# Reading a nanobody's interface with an ArsR regulator, swap by swap

The target is a transcriptional regulator of the ArsR family: MSESVYKALADATRRRILKLLGERPMTAGEIAEKFSLAKSTLSGHFMVLKNADLIQEERRGATIVYSLNLSVVDETMAALMDLFKVGKSSSMEEPELS

The starting binder is a nanobody (VHH): EVQLVESGGGVVQPGGSLRLSCAASGFTLDNTWTYWYRQAAGIERELIASITGRGRINYVDSVKGRFTISRDNSENTMYLQMNSLRAEDTGLYYCAASGLDEDTGSLKFYWGQGTLVTVSS

Co-folded model of the target and the binder:
Amino acid sequence: MSESVYKALADATRRRILKLLGERPMTAGEIAEKFSLAKSTLSGHFMVLKNADLIQEERRGATIVYSLNLSVVDETMAALMDLFKVGKSSSMEEPELS
Amino acid sequence: EVQLVESGGGVVQPGGSLRLSCAASGFTLDNTWTYWYRQAAGIERELIASITGRGRINYVDSVKGRFTISRDNSENTMYLQMNSLRAEDTGLYYCAASGLDEDTGSLKFYWGQGTLVTVSS
């Protein structure tokens, strides 16, 4: 997993963008409406996500539609699962009760 | 309280079948990333099958065609059907889930405790 992916995921807004795009592809306007943010404010986030290959874009005339790069996102989530063993480990720590 | 609880492991002969279940409580599996991992003795835990939030299913090559992952969102349970089992499939099988909180962007990671599958004659 590249350093650009870690940078992309460090920001809560970018993670929320990824969650929204997990439902369906969206335009910048649709995403901006969900966050009550200007499109110009979001453009920097999109650039970071694109540079990490987590999202991809398709231009349709004057409109850009963003979607997840599913293979990269799925690999990223699996790598984080392996890295972050949050909570109880499965079998190593259970005390015996008698 | 959030839990993933595996069941269905056991001892089976080579060529046999087992069906593992993973019941989730405290959160819904719908629109999460869900996984099966396995860990053989002395080896790192490996991803073997997954269902993404949009329902895309992936397998590693070693189980493709033999194992089938599925998810029943109405029962909040996922399954792993294992057919044509081999000795190298022996190990501890974990279900796992990850997701993103829409409101906060928090990353969530959940692991089950594992269920043991032993394939031996």

Residues are numbered sequentially along each chain, with no antibody scheme. Nothing here is measured in the lab: both the structures and the binding effects are computational predictions.

The site is mostly helical and has two parts. One is a basic patch formed by the target's Arg15, Arg16 and Lys19, which the nanobody meets mainly with its CDR3 loop. The other is a largely hydrophobic stretch of target Leu70, Val73, Met77, Leu80, Met81 and Phe84, interrupted by the acidic Asp74. All three CDRs and some aromatic framework residues meet this second surface.

Each variant makes one swap in the template, meaning the best design so far.

## 1. p.Ser106Lys in CDR3

The binder's Ser106 has no steady contact with the target. With p.Ser106Lys, predicted binding goes down.

The variant cannot be placed on the target with confidence, so there are no new contacts to read. A positive charge may be unwelcome in a loop that faces the basic patch. Serine stays.

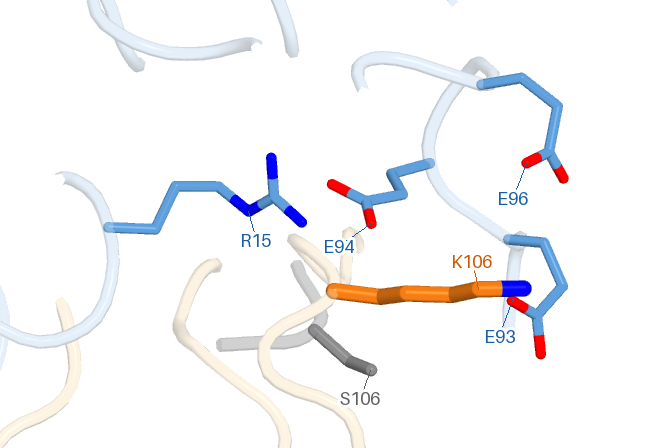
The p.Ser106Lys swap, with the old side chain in gray, the new one in orange, and target Arg15, Glu93, Glu94 and Glu96 in blue. Each close-up shows one of several predicted models, with close polar atoms joined by dashes; the discussion ignores those that don't recur across predictions.

## 2. p.Asn58Asp in CDR2

The binder's Asn58 only grazes target Asp74. After this swap, the nanobody is predicted to end up binding worse.

No reliable binding geometry emerges. Aspartate is close to asparagine in shape but negatively charged, so repulsion from Asp74 is a plausible cause. The template is unchanged.

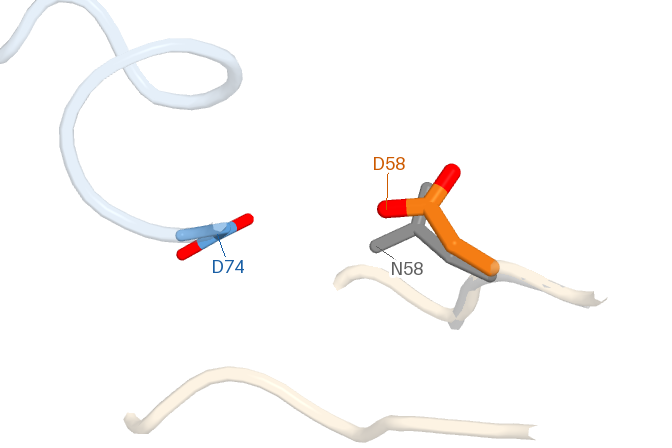
The p.Asn58Asp swap beside target Asp74, with the variant laid onto the template's pose.

## 3. p.Arg54Asp in CDR2

The binder's Arg54 rests against target Gly22, and this swap reverses its charge. The predicted effect on affinity is strongly beneficial.

Asp54 makes no lasting contact of its own. The nanobody shifts, however, so that its Trp33 now presses on target Asp74, and its Tyr37 and Ala96 on target Met81. The gain may come from this better seating, or from removing a positive charge near target Arg24. This variant becomes the template.

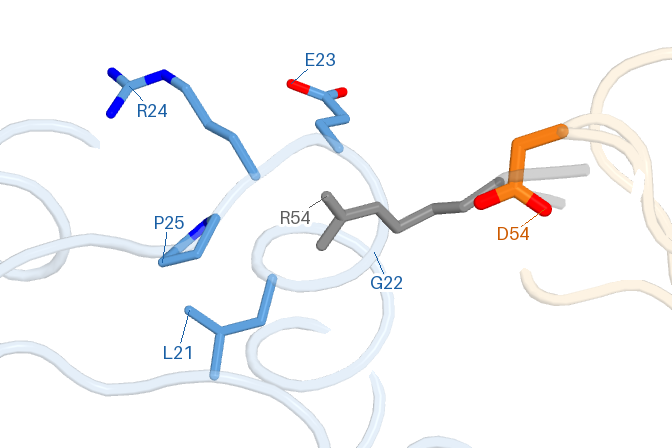
The p.Arg54Asp swap with target Leu21, Gly22, Glu23, Arg24 and Pro25.

## 4. p.Arg56Lys in CDR2

The binder's Arg56 lies against target Leu70 and forms a salt bridge with Asp74. After p.Arg56Lys, the computed affinity is much lower.

The nanobody adopts a different pose, in which Lys56 touches and hydrogen-bonds to the target's Gln56. Lysine keeps the charge, so arginine's longer reach and flat, hydrogen-bonding guanidinium group probably matter here. Arginine is retained.

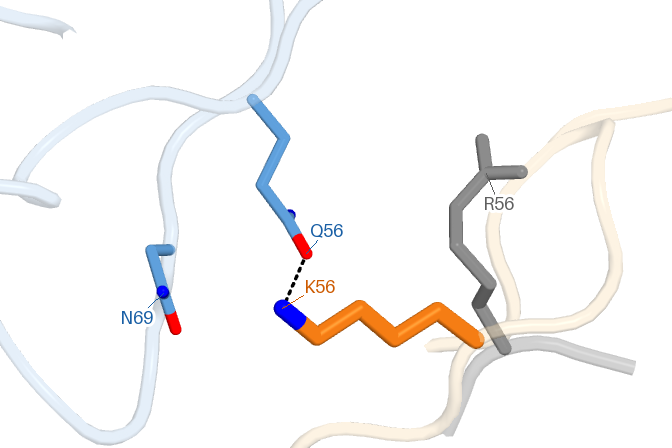
The p.Arg56Lys swap with target Gln56 and Asn69, the template laid onto the variant's pose.

## 5. p.Asp103Trp in CDR3

The binder's Asp103 hydrogen-bonds to target Arg16 through its backbone. One would expect the p.Asp103Trp variant to bind about as tightly as the template.

Trp103 makes the same backbone bond. A contact that uses the main chain can survive a drastic change of side chain, which likely explains the tolerance. The swap is not carried forward.

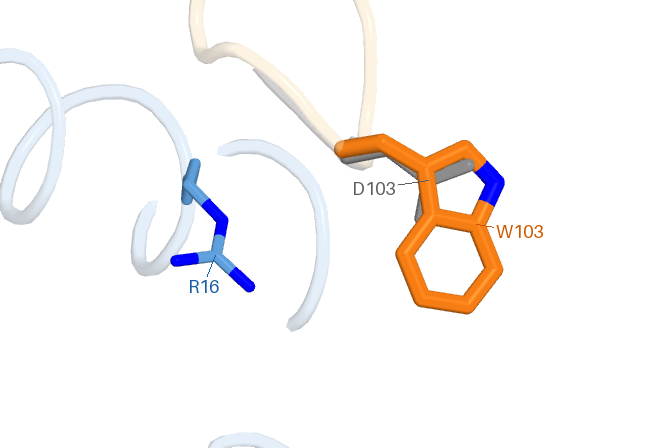
The p.Asp103Trp swap next to target Arg16.

## 6. p.Ala96Tyr in CDR3

At the base of the loop, the binder's Ala96 sits against target Met81. With p.Ala96Tyr, predicted binding drops sharply.

The variant has no dependable docked position. The binder's Tyr37 and Trp111 also gather around Met81, so there may be room for a methyl group but not for another ring. Alanine stays.

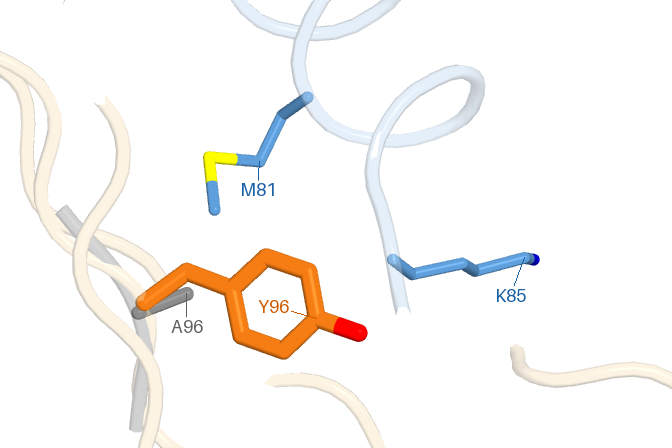
The p.Ala96Tyr swap near target Met81 and Lys85, shown in the template's pose.

## 7. p.Ser98Val in CDR3

The binder's Ser98 lightly brushes target Met77 and Met81. As for p.Ser98Val, the nanobody ends up binding far worse in the prediction.

Valine does pack against both methionines, but the pose shifts. New contacts join binder Tyr35 to target Met77, Ser50 to Asp74, and Leu100 to Arg16. Meanwhile, binder Trp33 loses its hydrogen bond and packing with Asp74, and Tyr35 leaves target Ala78. The branched side chain seems to gain local contact at the cost of a better overall fit, and the template keeps serine.

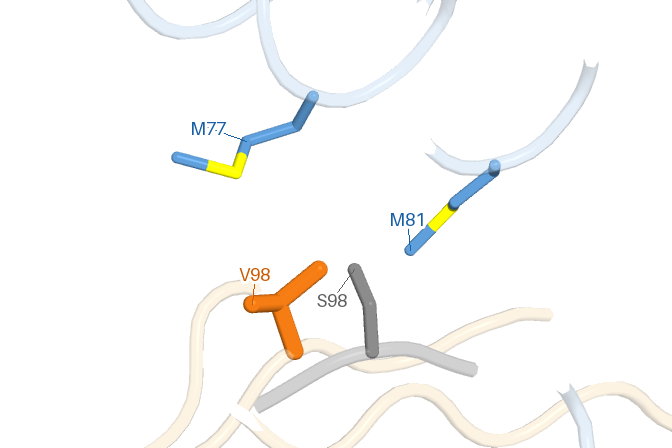
The p.Ser98Val swap with target Met77 and Met81.

## 8. p.Gly105Asn in CDR3

The backbone of binder Gly105 hydrogen-bonds to target Arg15. The modelled effect of p.Gly105Asn on affinity is strongly detrimental.

Asn105 keeps that bond and adds contact with target Arg16. However, binder Glu102 loses its backbone bond to Arg16, and binder Tyr37 and Ala96 come away from target Met81. Glycine's small size or backbone freedom may be what lets this loop settle. It stays in the template.

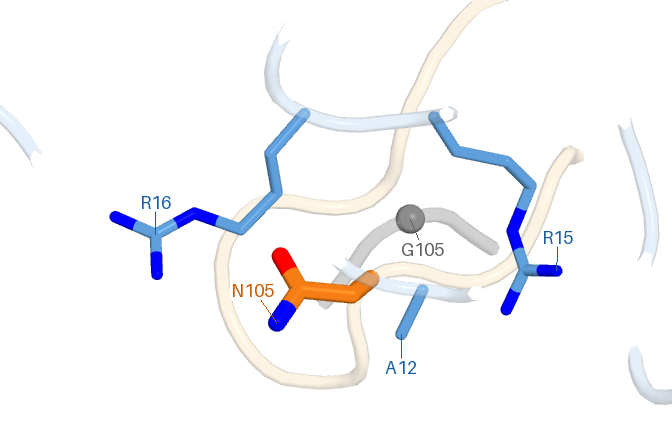
The p.Gly105Asn swap with target Ala12, Arg15 and Arg16.

## 9. p.Ser98Asn in CDR3

This swap gives binder Ser98, with its faint contact to target Met77 and Met81, a polar replacement. After p.Ser98Asn, predicted affinity is much lower.

No trustworthy pose is available to inspect. Since hydrophobic valine and polar asparagine both fare badly, their extra bulk is the likeliest shared problem. Serine is kept again.

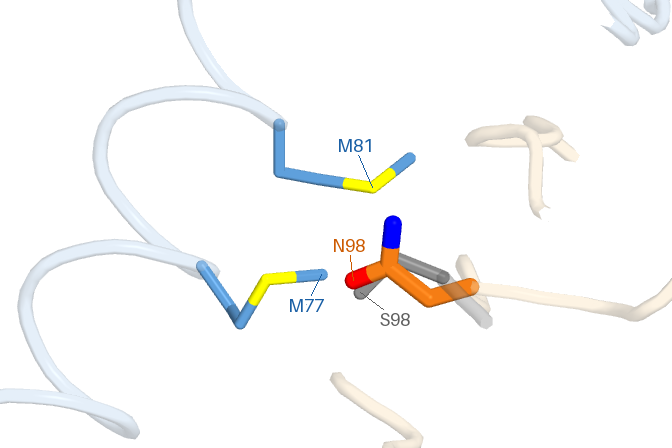
The p.Ser98Asn swap beside target Met77 and Met81, shown in the template's pose.

## 10. p.Gly105Asp in CDR3

Here binder Gly105, whose backbone bonds to target Arg15, gains an acidic side chain. One would expect this variant to bind far more weakly than the template.

Its placement on the target is uncertain. A negative charge might seem suited to the nearby arginines, but together with the asparagine result, this suggests that the loop has trouble accommodating a side chain here. Glycine remains.

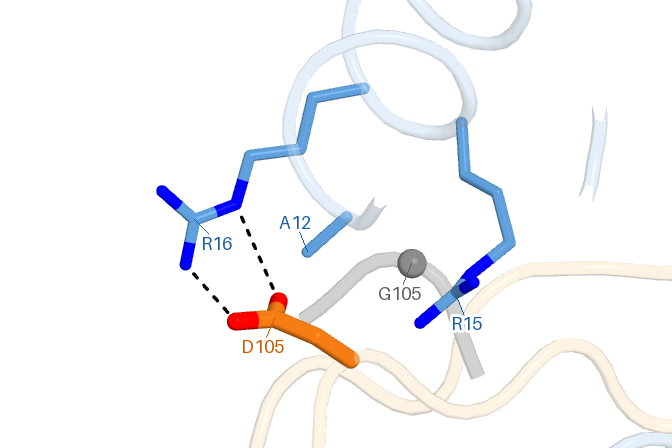
The p.Gly105Asp swap with target Ala12, Arg15 and Arg16.

## 11. p.Glu102Arg in CDR3

The binder's Glu102 bonds to target Arg16 through its backbone and leans on Lys19, but it also lies near the like-charged target Glu23. With p.Glu102Arg, computed binding goes down steeply.

The prediction settles on no convincing arrangement. Arginine would remove any repulsion from Glu23, yet it brings positive charge toward Arg16 and Lys19, which may cost more. The template keeps glutamate.

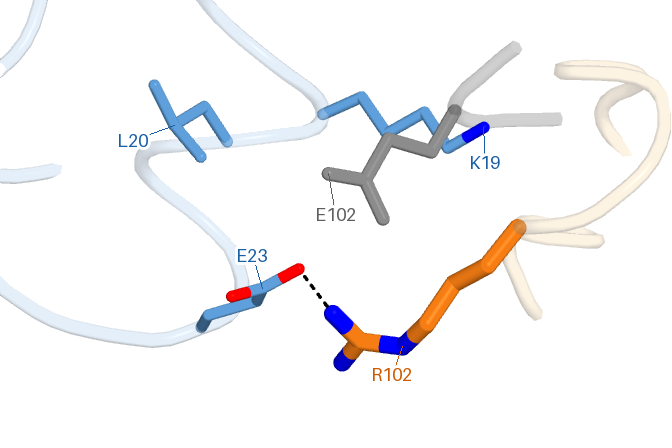
The p.Glu102Arg swap with target Lys19, Leu20 and Glu23.

## 12. p.Phe109Leu in CDR3

The binder's Phe109 nestles against target Leu80, Met81 and Phe84. With leucine in its place, the nanobody is predicted to end up binding much worse.

The pose is different, and Leu109 touches target Met47 instead. Hydrophobic character alone appears insufficient, as the original patch probably needs the broad surface of the ring. Phenylalanine stays.

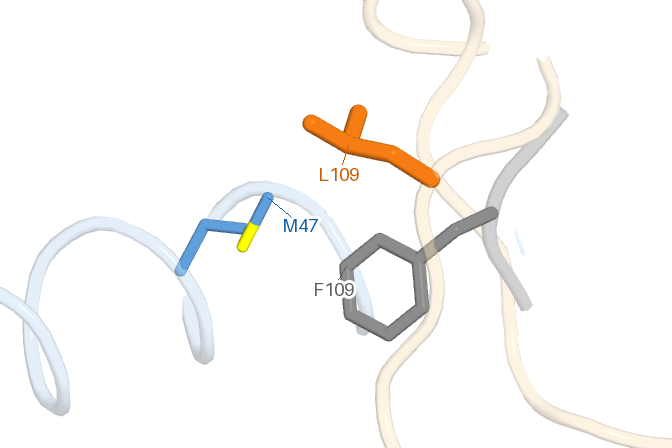
The p.Phe109Leu swap with target Met47, the template laid onto the variant's pose.

## 13. p.Trp33Arg in CDR1

The binder's Trp33 covers target Val73, Asp74 and Met77, and hydrogen-bonds to Asp74. The expected effect of p.Trp33Arg on affinity is severely detrimental.

The variant yields no reliable complex. Arginine could in principle pair with Asp74, but it is likely a poor substitute for an indole that supplies both a hydrogen bond and a wide nonpolar face. Tryptophan is retained.

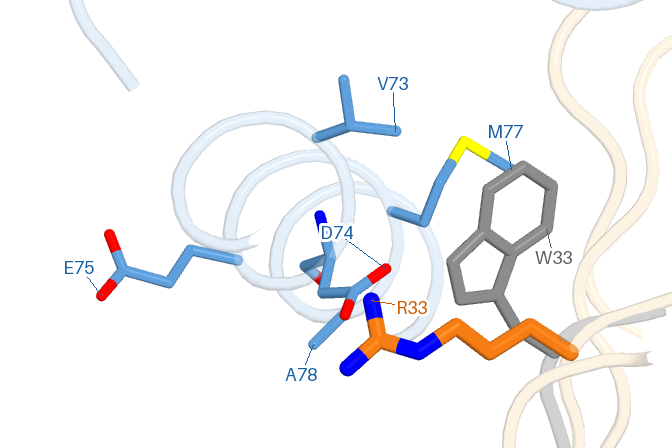
The p.Trp33Arg swap near target Val73, Asp74 and Met77, shown in the template's pose.

## 14. p.Thr104Glu in CDR3

The binder's Thr104 makes only glancing contact with target Ala12 and Arg16. After p.Thr104Glu, predicted affinity is about the same.

Glu104 lies near another negative charge, target Glu93, while binder Leu100 gains a backbone hydrogen bond to target Lys19. These effects may cancel, or both may be small. The template keeps threonine.

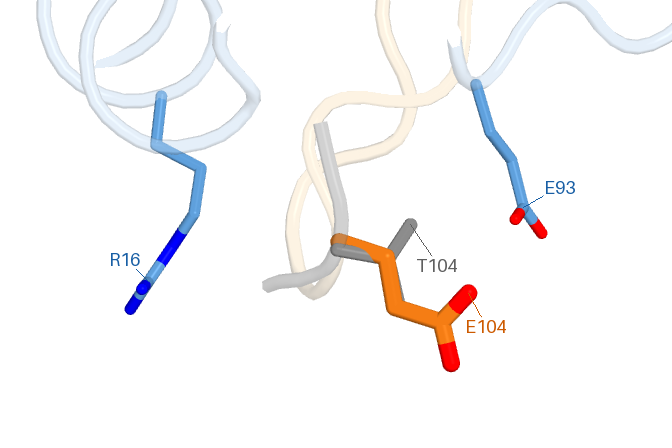
The p.Thr104Glu swap with target Arg16 and Glu93.

## 15. p.Leu100Ile in CDR3

The binder's Leu100 lies against target Arg15 and Lys19, whose long side chains offer nonpolar surface below their charged tips. One would expect the p.Leu100Ile variant to bind more tightly than the template.

Ile100 touches the same residues, and binder Leu107 loses its contact with target Met77, so the contacts do not explain the gain. Isoleucine branches closer to the backbone, which might steady the loop. This variant becomes the template, with Asp54 still in place.

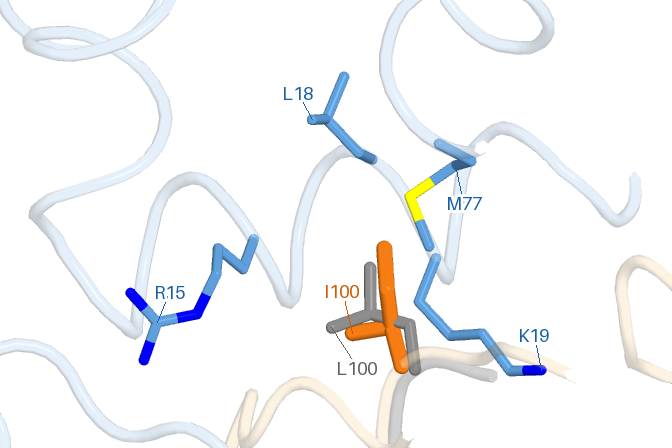
The p.Leu100Ile swap with target Arg15, Leu18, Lys19 and Met77.

## 16. p.Glu102Leu in CDR3

The binder's Glu102 still bonds to target Arg16 through its backbone, touches Lys19 and sits near Glu23. With p.Glu102Leu, predicted binding falls a long way.

Leu102 keeps the Lys19 contact but loses the bond to Arg16, and a new hydrogen bond from binder Gln113 to target Ser89 does not compensate. The leucine and arginine results both suggest that an acid helps hold this loop against the basic patch, despite Glu23. The swap is dropped.

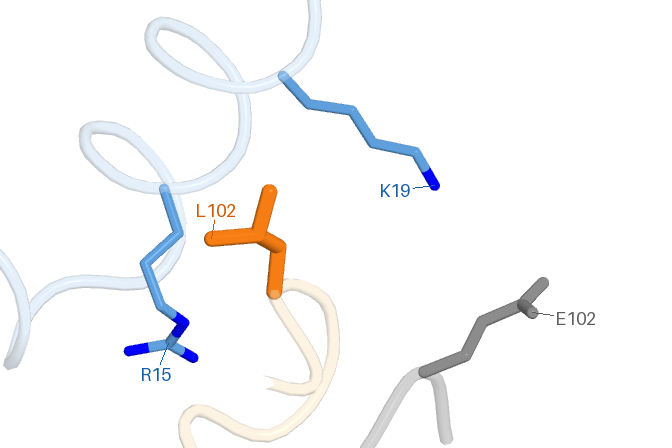
The p.Glu102Leu swap with target Arg15 and Lys19, the template laid onto the variant's pose.

## The best design and what the target favors

The best design is variant 15, which carries p.Arg54Asp and p.Leu100Ile: EVQLVESGGGVVQPGGSLRLSCAASGFTLDNTWTYWYRQAAGIERELIASITGDGRINYVDSVKGRFTISRDNSENTMYLQMNSLRAEDTGLYYCAASGIDEDTGSLKFYWGQGTLVTVSS

It is predicted to bind far better than the starting nanobody, and its modelled interface is moderately confident.

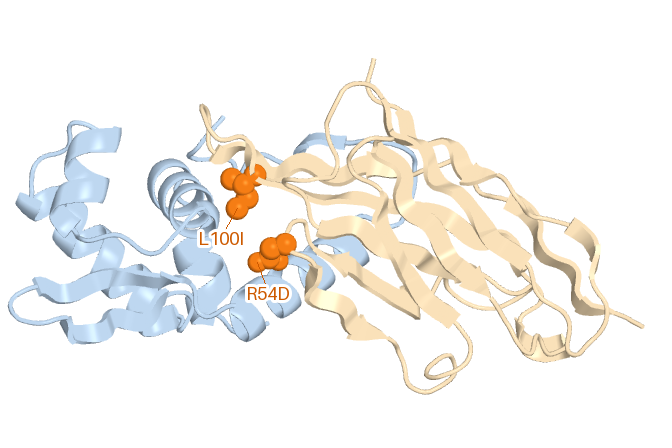
The whole final complex, with the target in pale blue, the binder in pale orange, and the side chains of binder Asp54 and Ile100 as orange spheres.

On the hydrophobic surface, the predictions favor aromatic side chains with small neighbors. The binder's Trp33 covers target Val73 and Met77, while its Phe109 meets Leu80, Met81, Phe84 and Met92. Binder Tyr35, Tyr37 and Trp111 also surround Met81, although no variant tests them. Binder positions 96 and 98 do best as alanine and serine. Target Asp74 is served by a hydrogen bond from Trp33 and a salt bridge from binder Arg56.

At the basic patch, the predictions favor a CDR3 that offers backbone hydrogen bonds to target Arg15 and Arg16, with isoleucine at 100, glutamate at 102 and glycine at 105. Binder positions 103 and 104 each tolerate the one swap tried. In CDR2, aspartate is much preferred to arginine at 54, even without a steady contact.

The predictions argue against adding positive charge at binder positions 102 or 106, placing an acid at 58 near target Asp74, and adding bulk at 96, 98 or 105. They also discourage giving up Trp33 or the acid at 102, and even conservative-looking replacements such as lysine for Arg56 or leucine for Phe109.